The target is Dps, a non-specific DNA-binding protein from Bacteroidota and a member of the ferritin-like family.

Target sequence: MSAKSEKRVFKKLGYNKDESEKIVASLNQLLANYHVHYQKLRNFHWNVTGGDFFDLHEKFEELYTESFANIDLIAERIRVFGMTPYSLMKDYLEKADIKEVGTDLSSREMVEEVLRDFQSLVDSMDVCAVKVADLGDKATEDMLVAFIKSLELHHWMLSSFLKE

Starting binder, a 91-residue minibinder: MTLAELEAQIRRKFARRARRGRAAMPDMLRERVARIERVYGDPNSPRARRYVREVRAQAREMRRRFGPFFRRMERRRLRRARRQYRRRARR

Backbone model:
């Protein structure tokens, strides 16, 4: 899509260039965090071993499947503004606040890491939701609230797993 | 350890987790509400009040879903344990 087409898209939504850039910057930061989180969940899905606890292998798969869907929704929302989402692995690693971890974590350490990621994502989405709501972007706000609700449920279920 | 003893151990573990998870919900809800009120600047604004109502509604929904979800996870864990026990017994 050309630069002319991008300009027309965000004007149709009623946002000026500065407003669109602010929304997109926040969504790109979130997109980077979600990508690092997504790969971390796959690492855990592949590498979790042992125990007579809650089936974390299947749980990590459920979580990365949801993260995969949310990534697409964030990227598509950026495209609605006629702008290009971060698309390179190096951009995700450079921009994300969420950090990669190794492959030698215990199952408990994996869950603790996922719970930290959930809190980081919810905190980021709360701030982003305020910003987009102030700009009148109801569609982005509603998307973020839905993601938050799902992560809150997952957080409670996983944290209960640690309560032995 | 017998299969029955293993199953009892699993059931006790899930019962403890379920009890403690339910007990944690009030504090988690309070923390979430407090964060909404801090982040949105004016806790009395229609938007902040809407978010608090949504968080409380979500907490009610989560409480309703907790038991069935936890029972399902327990059943899956028991099935897995039975399969693993039978494999070891065949060795």
């Amino acid at each position: 899509m050309s630069a002319k087409s991008e300009k027309r898209v965000f004007k149709k939504l009623g946002y000026n260039k500065d407003e669109s850039e602010k929304i997109v910057a926040s969504l790109n930061q979130l997109l980077a965090n979600y990508h690092v989180h997504y790969q971390k969940l796959r690492n855990f899905h592949w590498n979790v071993t042992g125990g007579d606890f809650f089936d974390l292998h299947e749980k990590f798969e459920e979580l990365y499947t949801e993260s995969f869907a949310n990534i697409d929704l964030i990227a598509e929302r950026i495209r609605v503004f006629g702008m290009t989402p971060y698309s390179l692995m190096k951009d995700y690693l450079e921009k994300a606040d969420i950090k990669e971890v190794g492959t030698d974590l215990s199952s408990r350490e994996m869950v603790e890491e996922v719970l930290r990621d959930f809190q980081s994502l919810v905190d980021s989405m709360d701030v982003c939701a305020v910003k987009v709501a102030d700009l009148g972007d109801k569609a982005t706000e509603d998307m973020l609230v839905a993601f938050i609700k799902s992560l809150e449920l997952h957080h409670w279920m996983l944290s209960s797993f640690l309560k032995e | 350890m017998t299969l029955a003893e293993l199953e009892a151990q699993i059931r006790r573990k899930f019962a403890r987790r379920a009890r403690r998870g339910r007990a944690a919900m009030p504090d988690m809800l309070r923390e979430r509400v407090a964060r909404i009120e801090r982040v949105y600047g004016d806790p009395n604004s229609p938007r902040a009040r809407r978010y608090v109502r949504e968080v409380r509604a979500q907490a009610r929904e989560m409480r309703r879903r907790f038991g069935p979800f936890f029972r399902r996870m327990e059943r899956r864990r028991l099935r897995r344990a039975r399969r693993q026990y039978r494999r070891r017994a065949r060795r």

The site is a mostly helical surface comprising target residues D52–K59, V122–D134 and E141–E164. It combines hydrophobic side chains, such as V130, L153, W156, M157 and F161, with many acidic ones. The binder meets it with two helices.

All structures and effects described here are computational predictions, and none has been confirmed by experiment. Mutations are always in the binder, and each mutant is compared with the working design, the best one up to that point.

F14→K + R32→E is predicted to be severely damaging. Binder R32, on helix 1, forms salt bridges with target D126 and E152, while F14 has no consistent contact. The mutant cannot be placed reliably on the target. A glutamate between those carboxylates would plausibly turn attraction into repulsion, though losing the phenylalanine may also matter.

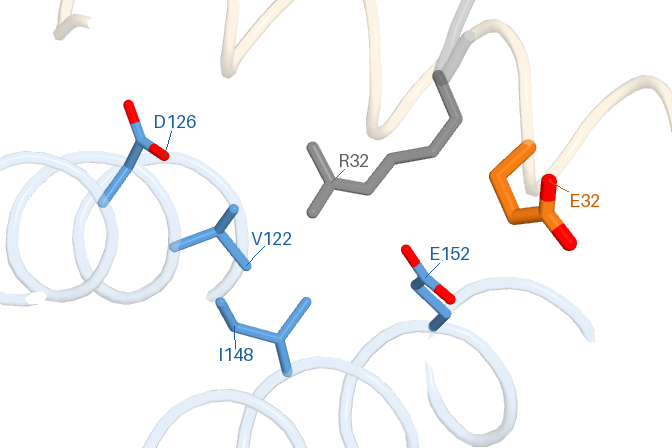
R32→E beside target V122, D126, I148 and E152, with the old side chain in gray, the new one in orange and target residues in blue. Dashes in these pictures mark polar contacts in a single prediction; the discussion ignores those that don't recur across predictions.

F66→D + R76→H ranks far worse. On helix 2, F66 lies against target W156, M157 and S160, whereas the aspartate makes no lasting contact. H76 still reaches target E58, with a hydrogen bond in place of the salt bridge. A short, charged side chain probably suits the hydrophobic patch poorly, but the weaker pairing with E58 could contribute.

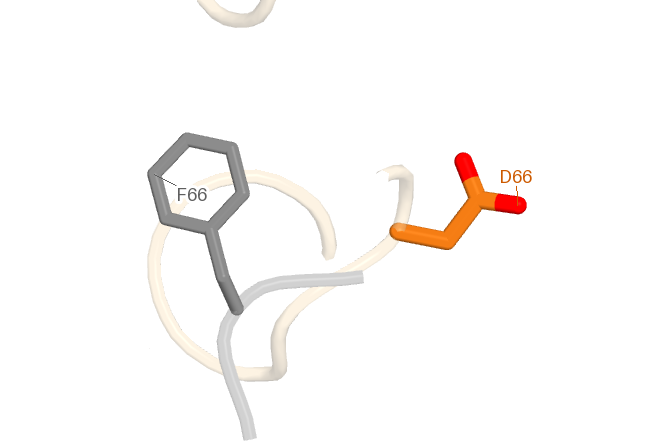
F66→D, with the old binder laid onto the new pose and no target residue near enough to be drawn.

With E54→D + F70→Y, computed binding goes down. Binder position 54 only grazes target K149 in either form. F70 rests on target S160, and the tyrosine adds hydrogen bonds to S160 and the M157 backbone. Meanwhile, binder R17 and R20 lose their backbone hydrogen bonds to target F161 and E164, which may offset that gain.

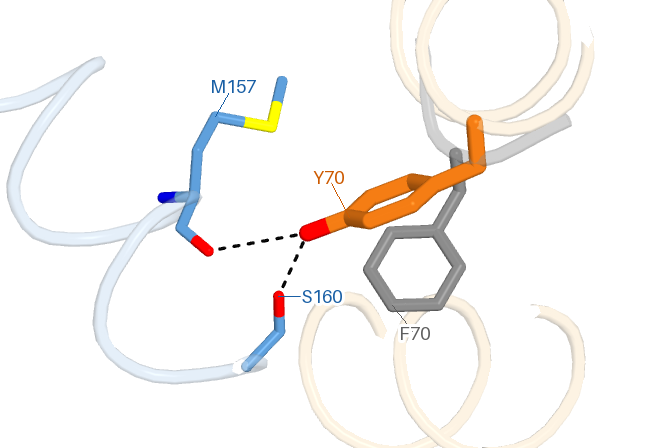
F70→Y with target M157 and S160.

R17→H + R20→I + M73→S is expected to reduce affinity sharply. The arginines of helix 1 hold the target's C-terminal end through backbone hydrogen bonds, and R17 pairs with E164. H17 keeps a hydrogen bond to E164, I20 offers only packing, and position 73 moves from target F54 to M157. The whole binder shifts, perhaps because the shorter side chains anchor this end less well.

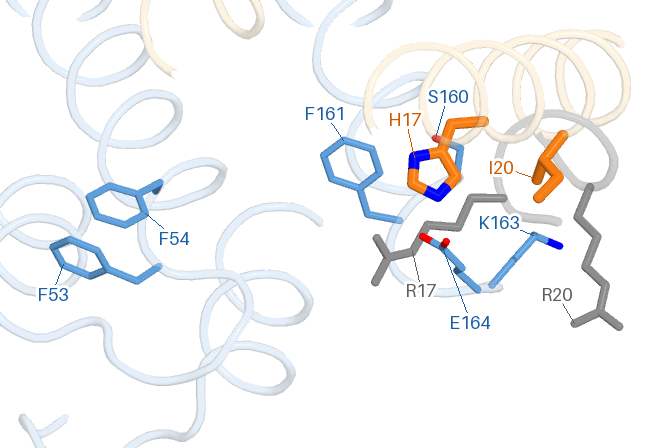
R17→H and R20→I among target F53, F54, S160, F161, K163 and E164.

R38→E + F66→L is predicted to be beneficial, and becomes the working design. Position 38 stays clear of the target. L66 keeps only the contact with target S160, but binder A59 now reaches W156 and M62 reaches M157. The smaller hydrophobic residue may let helix 2 settle differently, or E38 may help the arginine-rich binder internally. Their effects cannot be separated.

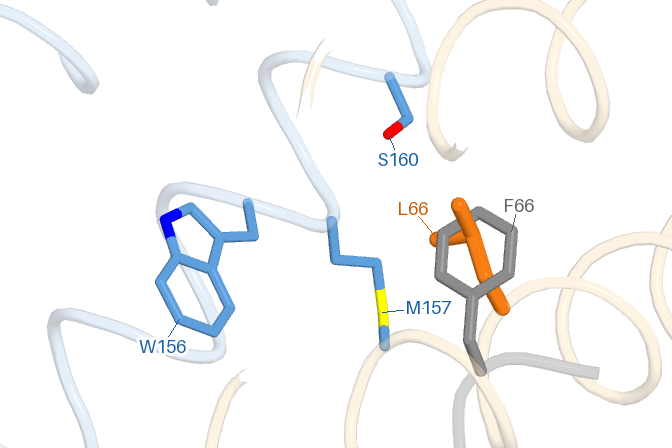
F66→L next to target W156, M157 and S160.

R16→F + R32→V + F70→Y ranks much worse, and yields no trustworthy complex. R16 is peripheral, only brushing target K163 and E164, while F70 lies on S160 and F161. Valine cannot reproduce the salt bridges from R32 to target D126 and E152. That is a likely cause, although F70→Y has also appeared in an earlier unfavorable mutant.

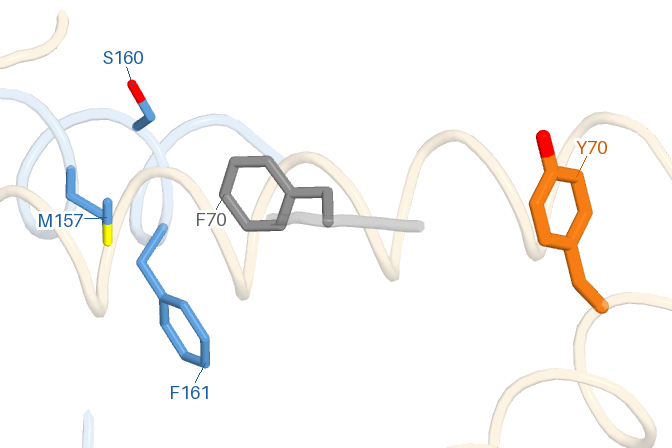
F70→Y near target M157, S160 and F161, with the mutant laid onto the earlier design's pose.

For F70→P + R80→K, computed binding falls steeply. In the working design, F70 covers target S160 and F161, and R80 leans on target F54. The mutant has no well-defined binding mode. Proline removes the aromatic ring and a backbone hydrogen-bond donor within helix 2, making it a more probable culprit than the conservative lysine.

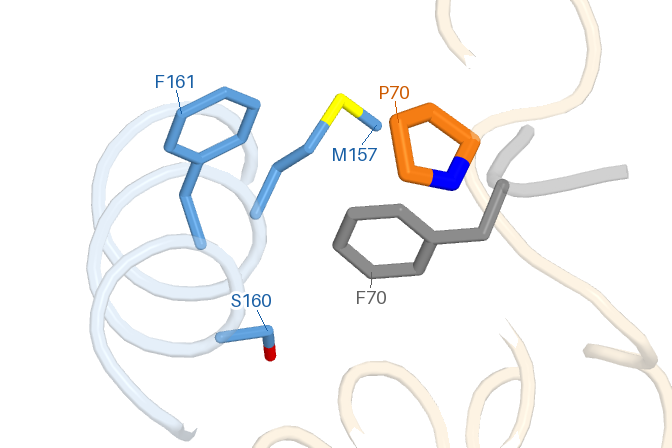
F70→P near target M157, S160 and F161, with the mutant laid onto the earlier design's pose.

A24→L + R77→N is expected to enhance affinity, and both mutations are carried forward. A24 scarcely reaches the target, whereas leucine extends from helix 1 onto S159. On helix 2, N77 exchanges the arginine's contacts with target G51 and D52 for a hydrogen bond to D55. Binder R17 and R20 also close onto S160, and R20 bonds to the L162 backbone. A snugger fit around the target's last helical turn may explain the gain.

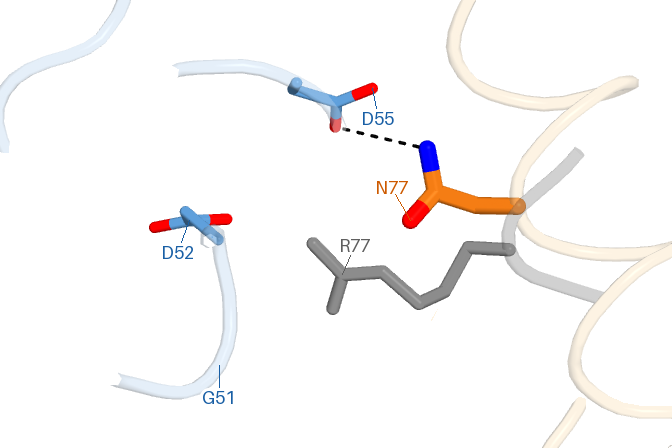
R77→N with target G51, D52 and D55.

R20→E + M28→G + L66→A is predicted to be highly deleterious. R20 donates hydrogen bonds to the backbone of target S159 and L162, which a glutamate side chain cannot do. M28 and L66 flank target W156 from separate helices, and glycine and alanine strip away most of that cover. No credible complex emerges, and any of these losses could be responsible.

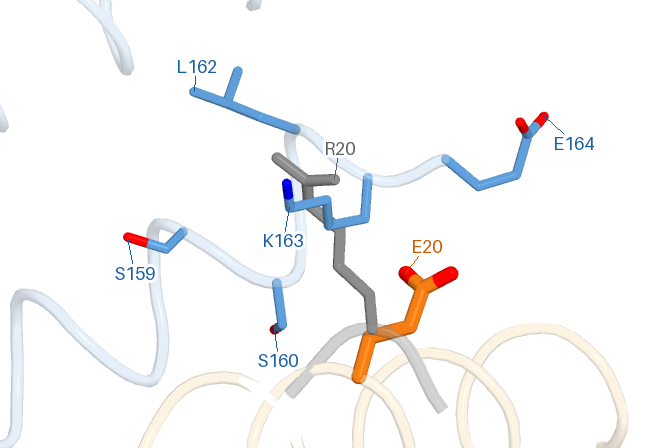
R20→E beside target S159, S160, L162, K163 and E164.

L24→Q + R80→I is predicted to be neutral, so the working design stands. Q24 replaces packing on target S159 with hydrogen bonds to S159 and S160, while R20 loses its hold on L162. I80 lies against target F54 as the arginine did. Position 24 seems to accept polar or nonpolar side chains, and position 80 appears not to need its charge.

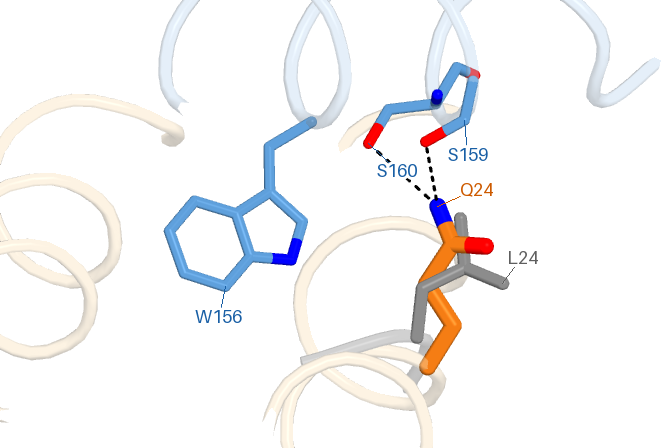
L24→Q near target W156, S159 and S160.

F14→E + R35→Y ranks far below the working design. Y35 loses the arginine's salt bridge to target D123, and neither new residue engages the target. The binder shifts, with M28 leaving target H155 and V39 leaving D126. F14 has little target contact, yet both mutants that place a charge there fare badly, so it may support the binder's own fold.

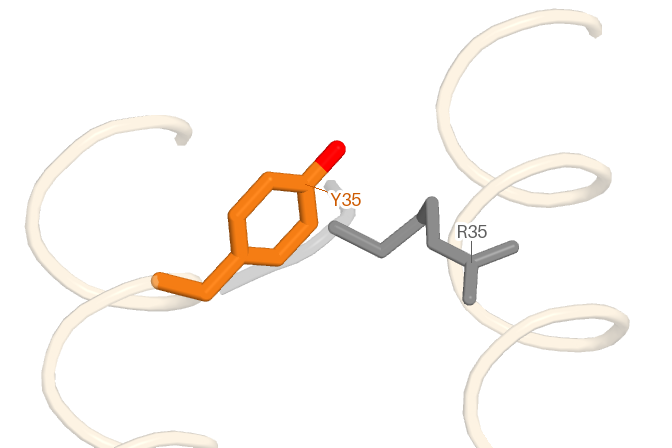
R35→Y, with the old binder laid onto the new pose and no target residue within drawing range.

M28→R + L66→Q + F69→L is predicted to be tolerated, but brings no gain and is not kept. R28 leaves target W156 for a salt bridge with E152 and a hydrogen bond to H155. Q66 still lies on W156, and L69 on M157. Unlike aspartate, glutamine is uncharged and long enough to pack, which suggests that position 66 need not be strictly hydrophobic.

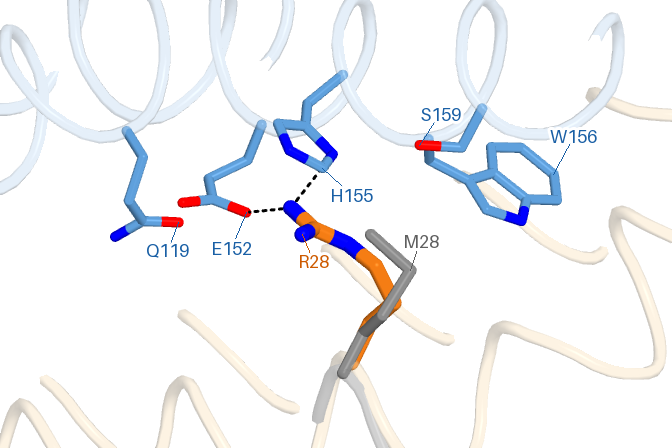
M28→R among target Q119, E152, H155, W156 and S159.

With R32→H + N77→K, computed binding drops substantially. H32 hydrogen-bonds to target E152 but no longer reaches D126, and a new pairing of binder R35 with D126 does not rescue the mutant. K77 gives up the hydrogen bond to target D55. The result fits a need for a long cation at position 32, but the lysine may share the cost.

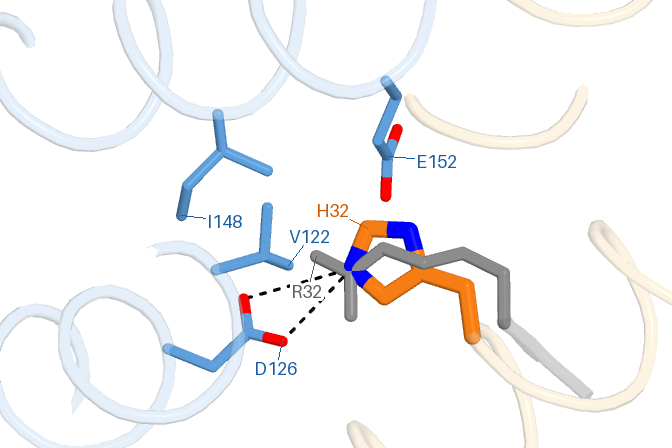
R32→H beside target V122, D126, I148 and E152.

M62→R + N77→K is predicted to be very damaging. M62, on helix 2, nestles against target E152, L153 and W156. Arginine keeps those contacts, adding a salt bridge to E152 and a hydrogen bond to the K149 backbone. K77 bonds to the backbone of target G51 instead of D55. These contacts do not readily explain the drop. Burying a charge beside L153 and W156 may be costly, and N77→K is again a suspect.

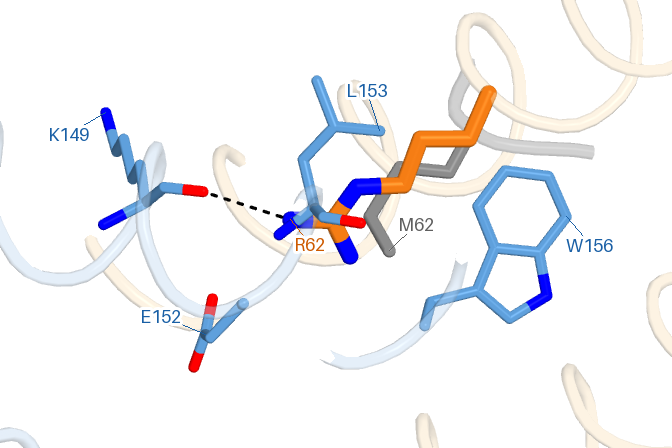
M62→R with target K149, E152, L153 and W156.

Y40→M + F70→E ranks worse. Methionine preserves the tyrosine's contact with target V130, but E70 all but loses S160, and binder M73 comes away from target F161. Replacing a nonpolar ring with a carboxylate at position 70 is the more likely cause.

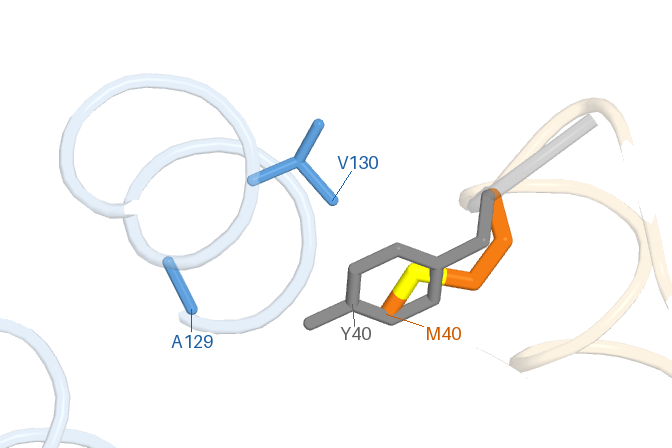
Y40→M next to target A129 and V130.

M28→L + Y51→R + Q58→H is predicted to be advantageous, and replaces the working design. L28 stays on target W156 while releasing H155. H58 retains the hydrogen bond to the target K149 backbone and adds packing against K149 and E152. R51 gives up the tyrosine's contacts with target E141 and V145 and only skims the surface, though its charge may suit the acidic surroundings. No single mutation can be given the credit.

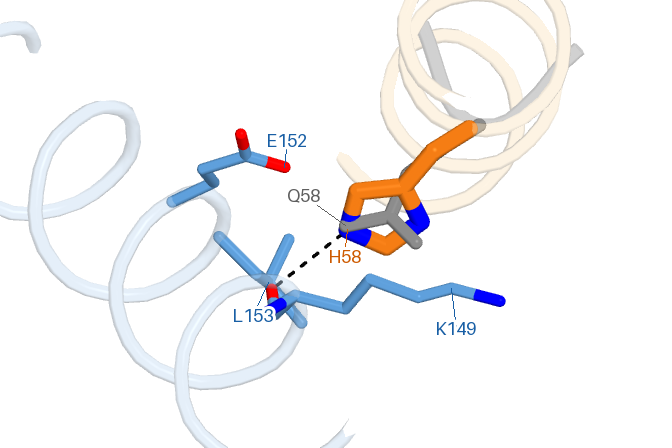
Q58→H with target K149, E152 and L153.

R35→Q + F69→I leaves computed binding essentially unchanged and is not adopted. Q35 drops the salt bridge to target D123, while I69 takes over the contact with M157. That salt bridge thus looks dispensable here, which suggests that the earlier loss with F14→E + R35→Y owes more to position 14 or to the tyrosine's bulk.

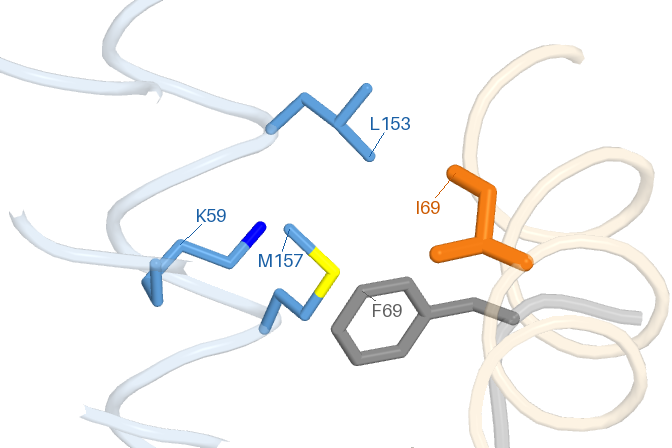
F69→I near target K59, L153 and M157.

The best design overall carries A24→L + M28→L + R38→E + Y51→R + Q58→H + F66→L + R77→N. It ranks far better than the starting binder, and its interface is predicted with confidence.

Final sequence: MTLAELEAQIRRKFARRARRGRALMPDLLRERVARIEEVYGDPNSPRARRRVREVRAHAREMRRRLGPFFRRMERRNLRRARRQYRRRARR

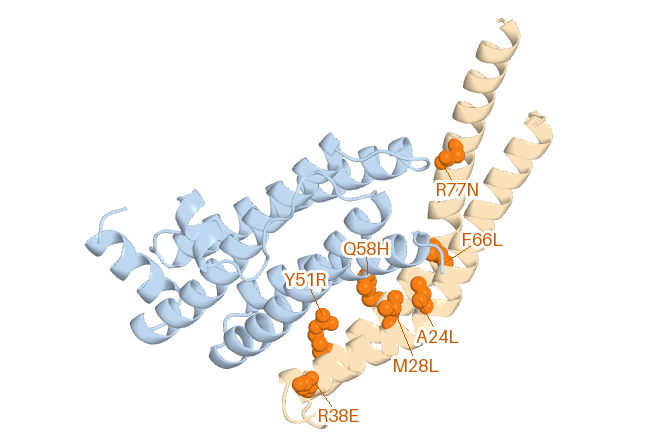
The final complex, with the target in pale blue, the binder in pale orange and side chains that differ from the start as orange spheres.

For this target, the predictions favor a mostly nonpolar center with polar anchors around it, bearing in mind that every mutation was tested alongside others. Binder M25, L28, M62 and L66 surround target W156, while F69, F70 and M73 continue the packing over M157, S160 and F161. Leucine suits positions 28 and 66, phenylalanine is preferred at 70, and position 69 also accepts leucine or isoleucine.

Among the anchors, the predictions favor arginine at 32 to span target D126 and E152, and arginines at 17 and 20 to hold the C-terminal backbone, with R17 also pairing with D52. Histidine at 58 fits against target K149 and E152, and asparagine at 77 reaches D55. Positions 24 and 80 appear more permissive, as does 35 toward glutamine.

The changes to avoid are those found in poorly ranked mutants: replacing R32 or F70, shortening R17 or R20, stripping side chains from around target W156, and introducing aspartate at 66, arginine at 62, lysine at 77 or a charge at 14. Extra hydrogen bonds and salt bridges do not by themselves raise predicted affinity.